# Minibinder mutations against an ImmA/IrrE family metallo-endopeptidase

The target is an ImmA/IrrE family metallo-endopeptidase from Thomasclavelia ramosa, or possibly one domain of it. The binding site spans short strands, adjoining loops and parts of helices. All structures and outcomes here come from computational prediction and may differ from real binding.

Target sequence: MEVDELLKMNFEDFCRFNNIIISFDDILPTKIKGMCVHNDEYYEIILNSKQAINIQKEALLHELVHVLKDHFSHDCKLTPEECDKEVDKIIDKFKFEIASCFDLSMF

Starting binder, 75 residues: MSKESFKKLLRIQAGAGGDNRLFNKIMIIILEEEKEKAKGKLKEKLEKLIEIAKDATKGKPHTPEEIALILEVAQ

Computed backbone of the complex, before any changes:
């Protein structure tokens, strides 16, 4: 699934289909905008709820792109730094769409 | 960070071995900040947890002893 397809989907359905749980944390350090962990059955994306809403949306997209690009796969040959660079390049393409997508009030 | 949220992240760290390299990269940041607040034996344990997370960013699986230490701090 490509990132432009993600931006067009019902986000709640996308998360259900891909086994993604989103949670919010209001006490994460300021420099951490979001994070993701994969276990055998699902991904948990944790967003820093103290950040502005547009920062939370950007952090969410950042973590979702990691999922879409299989950066959690044991077959992934990229370093964590290389994974983040790939994600940042993709997100830069969709900067304005991010500001208008994702209804975080659903969570 | 609240104690409850930190303990949740520690339990995730215990299960997130070397295959969760991206998580452990972020976890190092969290552990460093908690270490600076800590004193005594807790600080020493957090220093060990930081090294565990650093090794995990390189793909090293957690040993049973490392898992036990993470979970001890998560109590």
């Amino acid at each position: 699934m490509e990132v432009d397809e993600l931006l067009k989907m019902n986000f709640e359905d996308f998360c259900r289909f891909n086994n993604i749980i989103i949670s919010f944390d209001d006490i994460l350090p300021t420099k951490i905008k979001g994070m993701c962990v994969h276990n055998d059955e699902y991904y948990e994306i944790i967003l820093n709820s103290k950040q502005a809403i547009n920062i939370q949306k950007e952090a969410l997209l950042h973590e979702l792109v990691h999922v879409l690009k299989d950066h959690f796969s044991h077959d992934c040959k990229l370093t964590p730094e290389e994974c983040d660079k790939e994600v940042d390049k993709i997100i830069d393409k969709f900067k304005f769409e991010i500001a208008s997508c994702f209804d975080l009030s659903m969570f | 960070m609240s104690k409850e949220s930190f303990k949740k992240l520690l339990r995730i760290q215990a299960g997130a071995g070397g295959d969760n390299r991206l998580f452990n990269k972020i976890m190092i940041i969290i552990l460093e900040e908690e270490k600076e607040k800590a004193k005594g034996k807790l600080k020493e344990k957090l220093e060990k947890l930081i090294e565990i997370a650093k090794d995990a960013t390189k793909g090293k699986p957690h040993t049973p002893e490392e898992i036990a230490l993470i979970l001890e701090v998560a109590q």

The binder meets the site mainly through its first and second helices. Each trial mutates the best binder so far, called the parent sequence.

Trial 1. A first look at R21H with L22Y suggests that the pair hurts predicted binding. In the parent sequence, R21 on the second helix hydrogen-bonds to the backbone of target L78, and L22 nestles among target H66, H71, F72, P80 and C83. The variant cannot be placed reliably. Histidine may lack the reach, or tyrosine may crowd the pocket; both mutations are dropped.

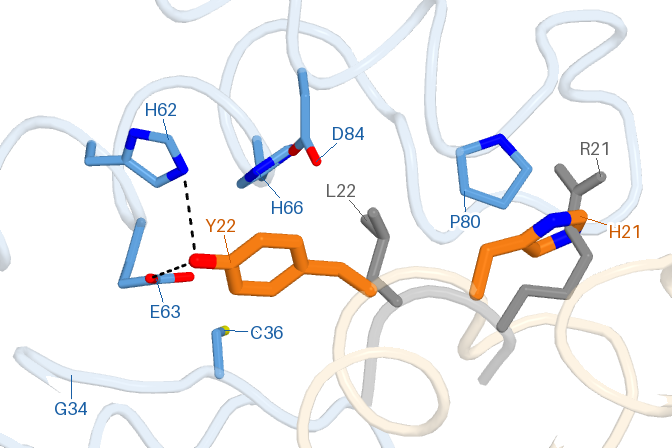
R21H and L22Y near target H66, P80 and D84, with old side chains in gray, new ones in orange and target residues in blue. In every panel, a dashed line is a polar contact in that particular model; the discussion ignores those that don't recur across predictions.

Trial 2. With G15A and D19N, the binder likely ranks above the parent sequence. Position 15, in the first helix, has no persistent target contact either way. In the following loop, D19 grazes target F72, while N19 grazes both F72 and H74. Alanine may steady the helix and asparagine removes a negative charge, but their effects cannot be separated. Both are carried forward.

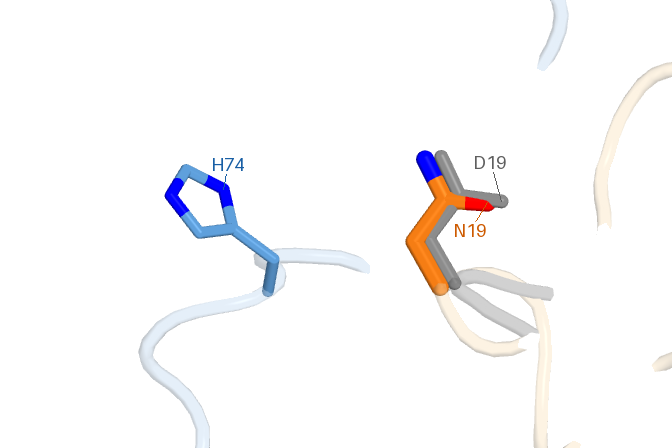
D19N beside target H74.

Trial 3. Between the parent sequence and the F23W, K25I variant, the better predicted binder is the parent, by far. On the second helix, F23 rests against target M35 and V37, while K25 touches target P80 and forms a salt bridge with D84. No dependable binding mode emerges for the variant. Tryptophan may be too bulky and isoleucine cannot pair with an acid, so either could contribute.

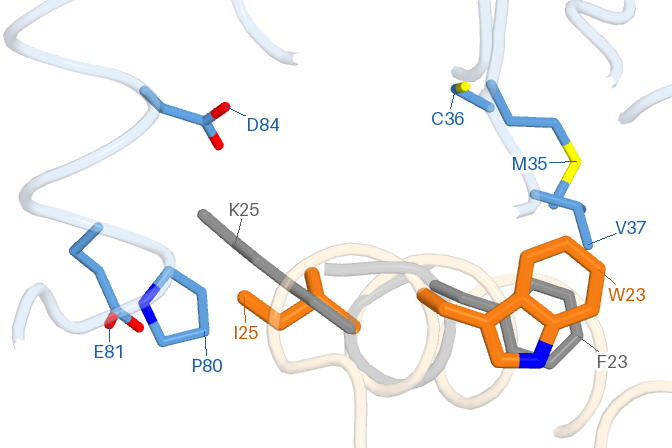
F23W and K25I laid onto the earlier design's pose, near target M35, V37, P80 and D84.

Trial 4. For E33P, the predicted result is a large loss of binding relative to the parent sequence. E33 lies against target P29, and the variant's placement is uncertain. Proline lacks the backbone NH that a helix needs, so it probably distorts the second helix, which carries much of the interface.

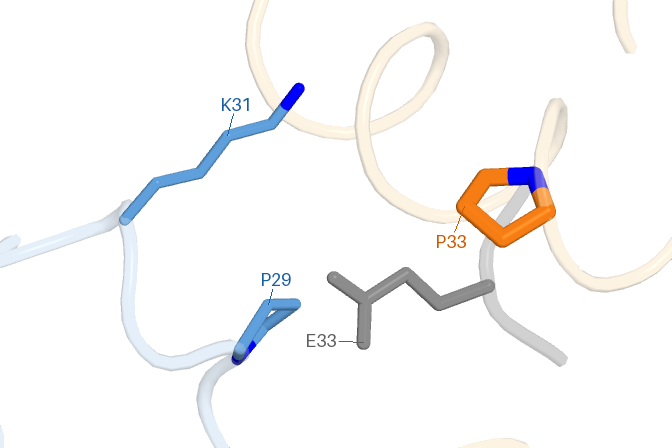
E33P near target P29 and K31.

Trial 5. Q13F appears to hurt predicted binding severely. Q13, in the first helix, has no lasting contact with the target, yet the variant has no reliable bound position. The contacts do not explain this, though an aromatic ring might disturb the binder's own packing.

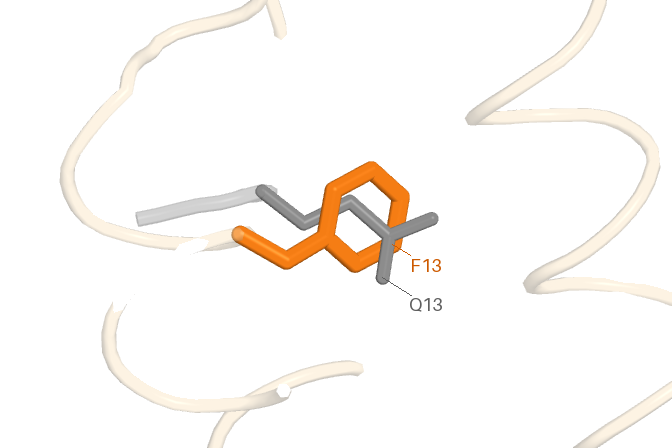
Q13F, with no target residue close enough to be drawn.

Trial 6. With F23S, the binder is expected to rank above the parent sequence. Serine keeps the contact with target V37 and gives up M35. On the first helix, binder K8 gains a salt bridge with target D25, and binder L9 gains contacts with target I27 and L28. A smaller side chain plausibly lets the binder settle differently against the strand. F23S is carried forward.

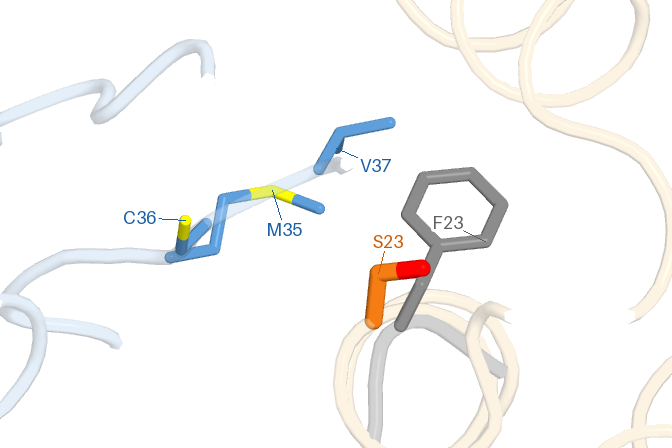
F23S beside target M35, C36 and V37.

Trial 7. Of the parent sequence and the R21P variant, the parent is predicted to bind much better. R21 now hydrogen-bonds to the backbone of target H71 and L78, whereas proline only leans on target P80. Binder L22 also loses target C83, and binder L9 loses target L28. The likely cause is that proline can neither reach nor donate to those backbone carbonyls.

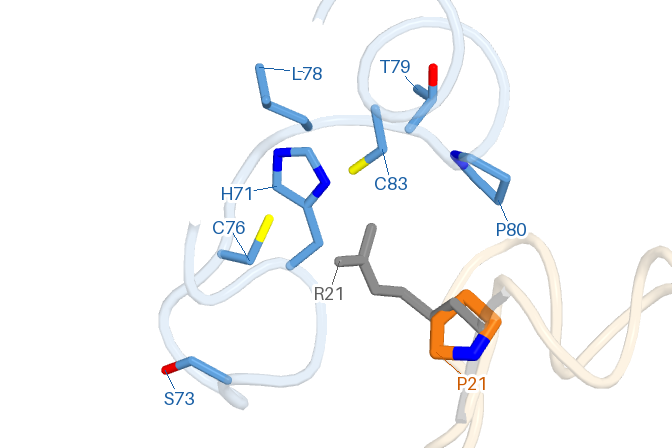
R21P near target H71, L78 and P80.

Trial 8. Predicted binding for R21L with K25Y shows a large loss relative to the parent sequence. Leucine merely brushes target L78 and P80, without arginine's hydrogen bonds. Y25 keeps lysine's contacts with target P80 and E81 but not its salt bridge to D84, and binder L9 picks up target M35. The missing hydrogen bonds echo R21P, although this pair does not isolate them.

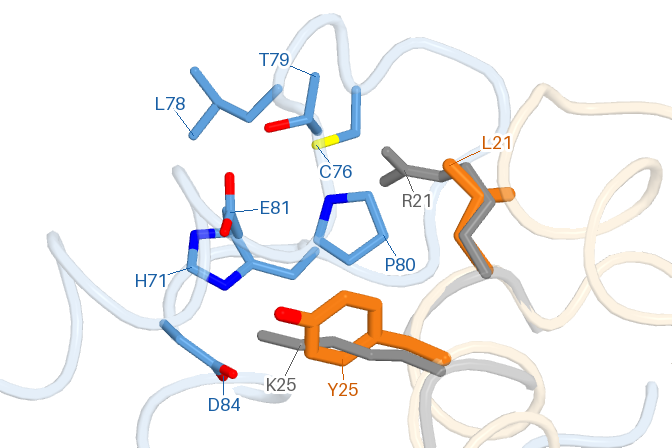
R21L and K25Y near target H71, L78, P80, E81 and D84.

Trial 9. L22V seems to weaken modelled binding. Valine retains target H66 and F72 but no longer reaches H71, P80 or C83, and binder R21 loses its hydrogen bond to target H71. A new contact between binder T57 and target P80 does not appear to compensate. The shorter side chain probably underfills the pocket.

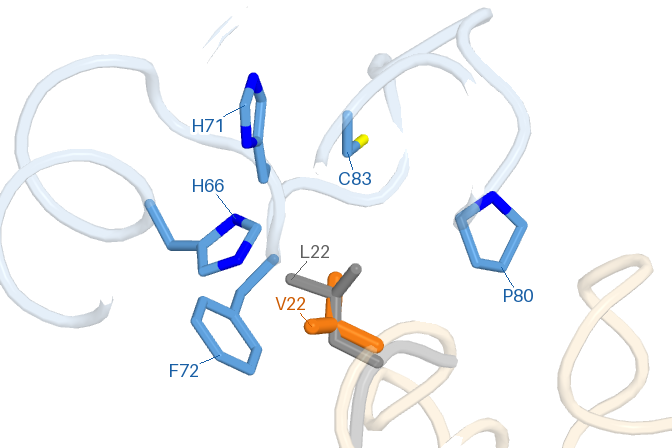
L22V among target H66, H71, F72, P80 and C83.

Trial 10. With M1F and K25Q, the binder likely ranks far below the parent sequence. The N-terminal residue moves from target P29 to I27. Q25 stays against target P80 and hydrogen-bonds to E81, but lacks the salt bridge to D84. The binder also loses the links from K8 to target D25, L9 to target L28 and R21 to target H71. The disturbance spans both helices and cannot be assigned to one mutation.

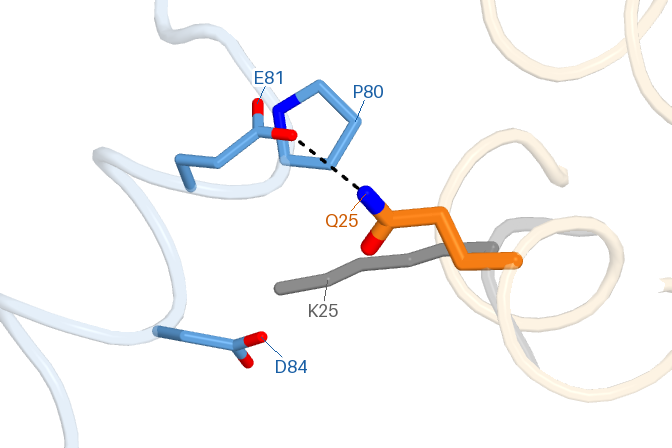
K25Q near target P80, E81 and D84.

Trial 11. Comparing the parent sequence with the A15V, S23N variant, the prediction strongly favors the parent. Position 15 still just skims target N39, and position 23 still meets target V37. However, binder K8 loses target D25, and binder L9 trades target I27 and L28 for M35. This reverses the gains seen with F23S and fits a preference for a small residue at 23, though valine, a poorer helix former than alanine, may contribute.

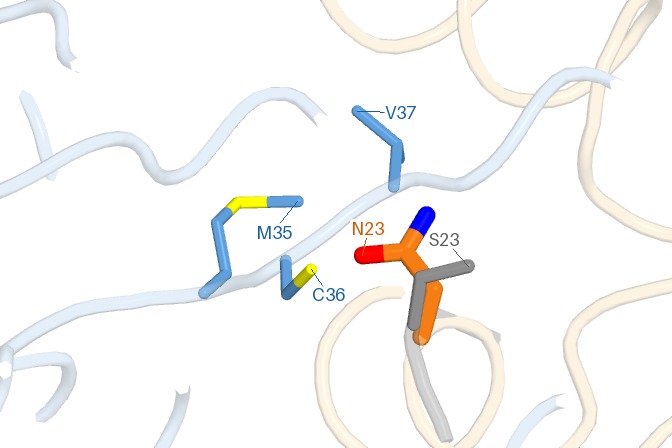
S23N beside target M35, C36 and V37.

Trial 12. For S5W with K8R, the expected result is a steep loss of binding relative to the parent sequence. S5 and K8 both sit against target I27, and K8 pairs with target D25. The variant finds no trustworthy placement. Arginine preserves the charge, making tryptophan's bulk a plausible cause, but neither is tested alone.

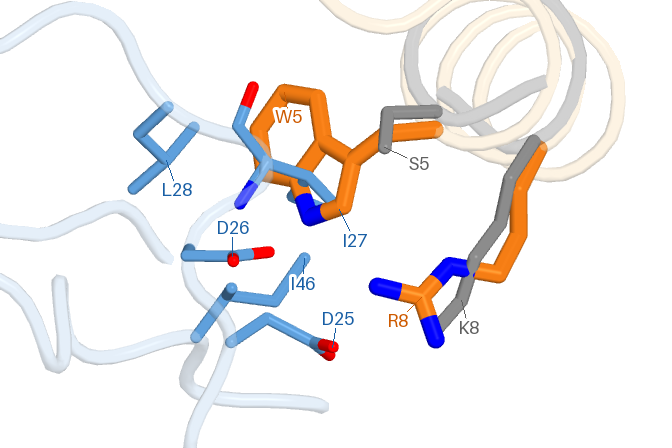
S5W and K8R laid onto the earlier design's pose, near target D25, I27 and L28.

Trial 13. M27Q with E33R appears to hurt predicted binding badly. Binder M27 has no regular target contact, and glutamine only grazes target M35 and V37. E33 now forms a salt bridge with target K31, which arginine exchanges for a contact with target P29. Binder L9 loses target I27, and binder K25 loses its bridge to target D84. Placing a positive charge near a lysine is probably unfavorable, though M27Q may share responsibility.

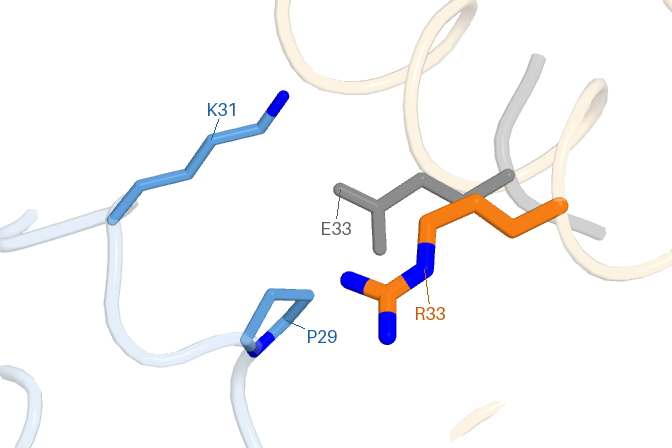
E33R near target P29 and K31.

Trial 14. With L9D and I29V, the binder is expected to rank far below the parent sequence. L9 lies against target I27 and L28, and I29 against target K31 and I32. The variant's bound position is unresolved. Aspartate puts a charge on a hydrophobic patch near target D25, which looks more disruptive than shortening isoleucine, but the effects are not separated.

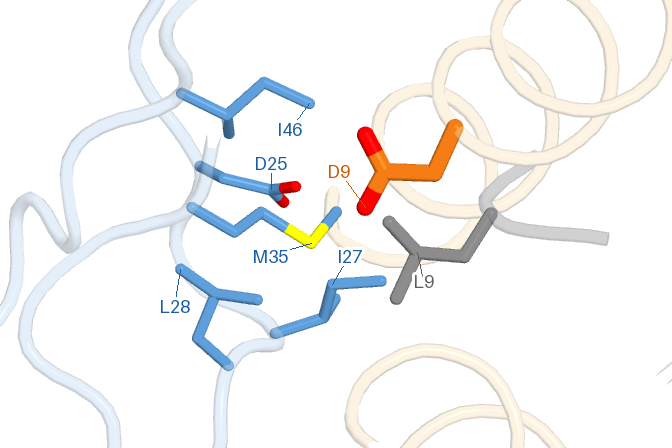
L9D near target D25, I27, L28 and M35.

Trial 15. Of the parent sequence and the Q13M, K25Y variant, the better predicted binder is the variant. Q13 lightly touches target M35 and V37, while methionine makes no consistent contact. Y25 lies against target P80 and E81, giving up the salt bridge to D84. Its ring may suit the proline surface, and methionine may stabilize the first helix; the contacts do not settle which matters. Both are carried forward. Since K25Y also appears in trial 8, that loss now points more toward R21L.

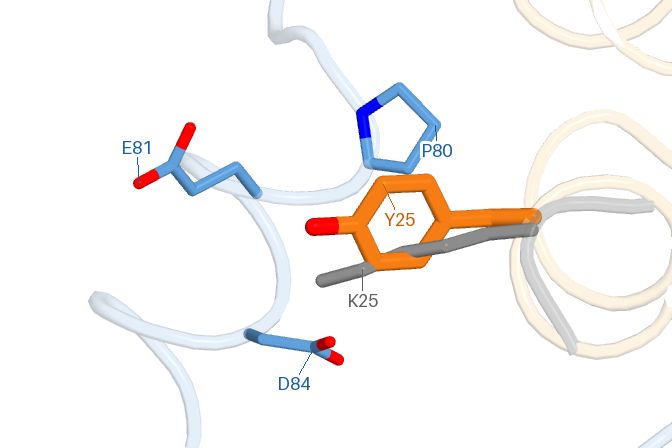
K25Y beside target P80, E81 and D84.

Trial 16. For R21Y, predicted binding falls far short of the parent sequence. Arginine hydrogen-bonds to the backbone of target H71 and L78 and rests on C76, while tyrosine only brushes target P80. Together with the histidine, proline and leucine variants, this suggests that the loop calls for a long, flexible hydrogen-bond donor.

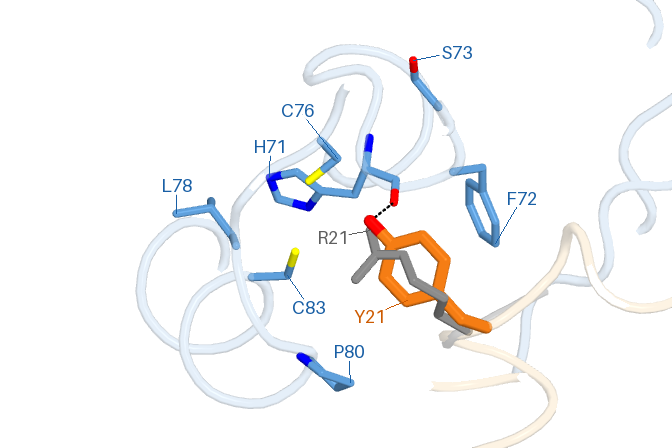
R21Y near target H71, C76, L78 and P80.

Trial 17. L22V with T57S seems to reduce modelled binding. Valine again keeps only target H66 and F72, and position 57, in the third helix, stays in marginal contact with target P80. Binder M13 and M27 gain target V37 and M35 respectively, while binder I30 loses target I32. The resemblance to trial 9 suggests that the underfilled pocket is again responsible.

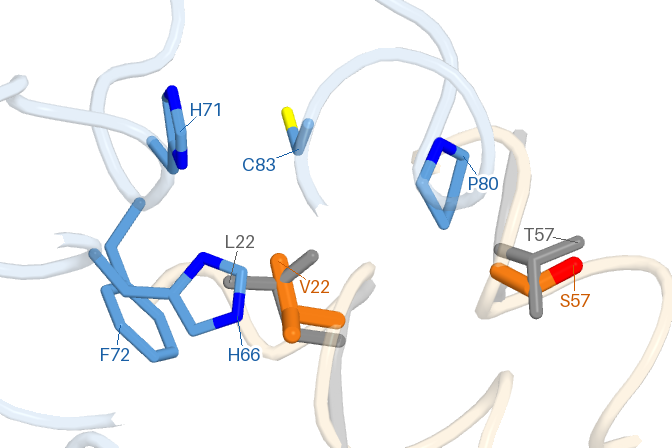
L22V and T57S, with target H66, H71, F72, P80 and C83.

Trial 18. With Y25R, the binder likely ranks below the parent sequence. Arginine keeps target P80 and E81, adds a hydrogen bond to the P80 backbone and restores the salt bridge to D84. Binder R21 also gains target P80, but R21 and L22 both lose target H71, and binder N20 no longer lies against target H38. The local gains apparently come at the expense of the neighbors' fit.

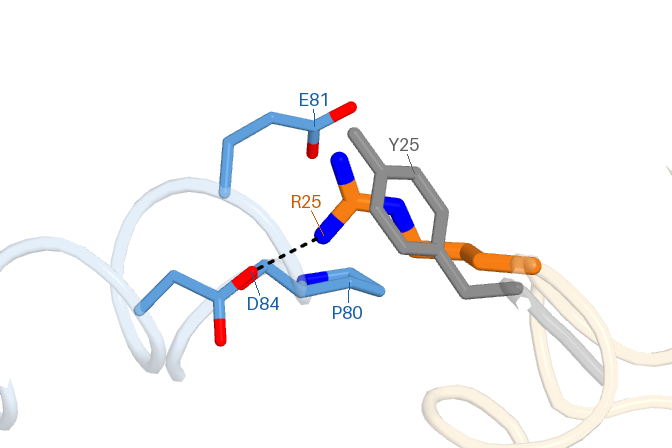
Y25R beside target P80, E81 and D84.

Trial 19. Between the parent sequence and the N19Q, E33R variant, the parent is by far the better predicted binder. N19 rests against target H74, a contact that the longer glutamine does not hold. R33 again replaces the salt bridge to target K31 with a contact to P29. The recurrence implicates the charge reversal, although E33R is never tested alone.

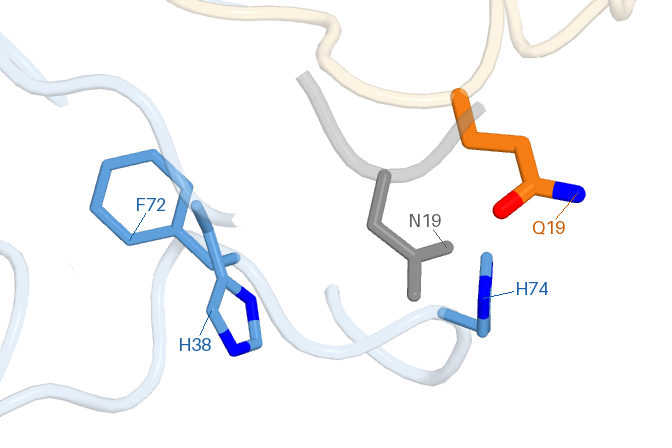
N19Q near target H38, F72 and H74.

The best design overall is that of trial 15, which carries Q13M, G15A, D19N, F23S and K25Y. It is predicted to bind far better than the starting binder, and its modelled interface is well defined.

Final binder: MSKESFKKLLRIMAAAGGNNRLSNYIMIIILEEEKEKAKGKLKEKLEKLIEIAKDATKGKPHTPEEIALILEVAQ

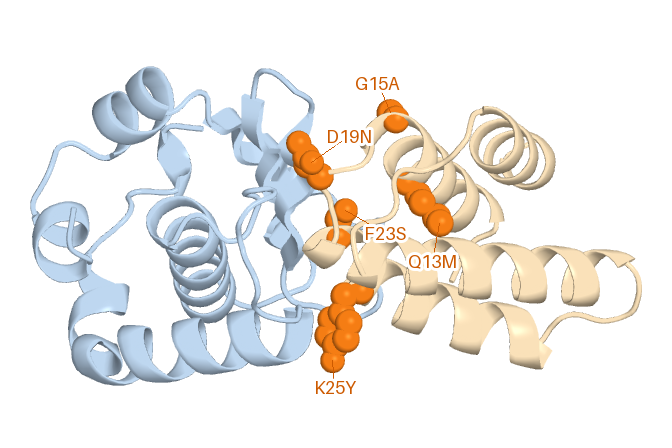
The final complex, with the target in pale blue, the binder in pale orange and side chains that differ from the start as orange spheres.

The predictions favor an interface centered on the start of the binder's second helix. Position 21 suits arginine, which reaches the backbone of target H71 and L78, and position 22 suits leucine, which fills the pocket of target H66, H71, F72, P80 and C83. Position 23 prefers a small serine beside target V37. At 25, tyrosine against target P80 and E81 outranks arginine, so a salt bridge to D84 appears dispensable. Farther along, binder I26, I29 and I30 give hydrophobic cover around target I32, and glutamate at 33 complements target K31.

On the first helix, the favored design has a small residue at 5, lysine at 8 for target D25, and aliphatic residues at 9 and 12 for target I27 and V37. In the loop, binder N19 meets target H74 and binder N20 hydrogen-bonds to the backbone of target H38. The predictions argue against replacing R21, shortening L22, or placing phenylalanine at 13 or 23 or proline at 33. Less certainly, because the evidence comes from paired mutations, they also disfavor bulk at 5, an acid at 9 and a positive charge at 33.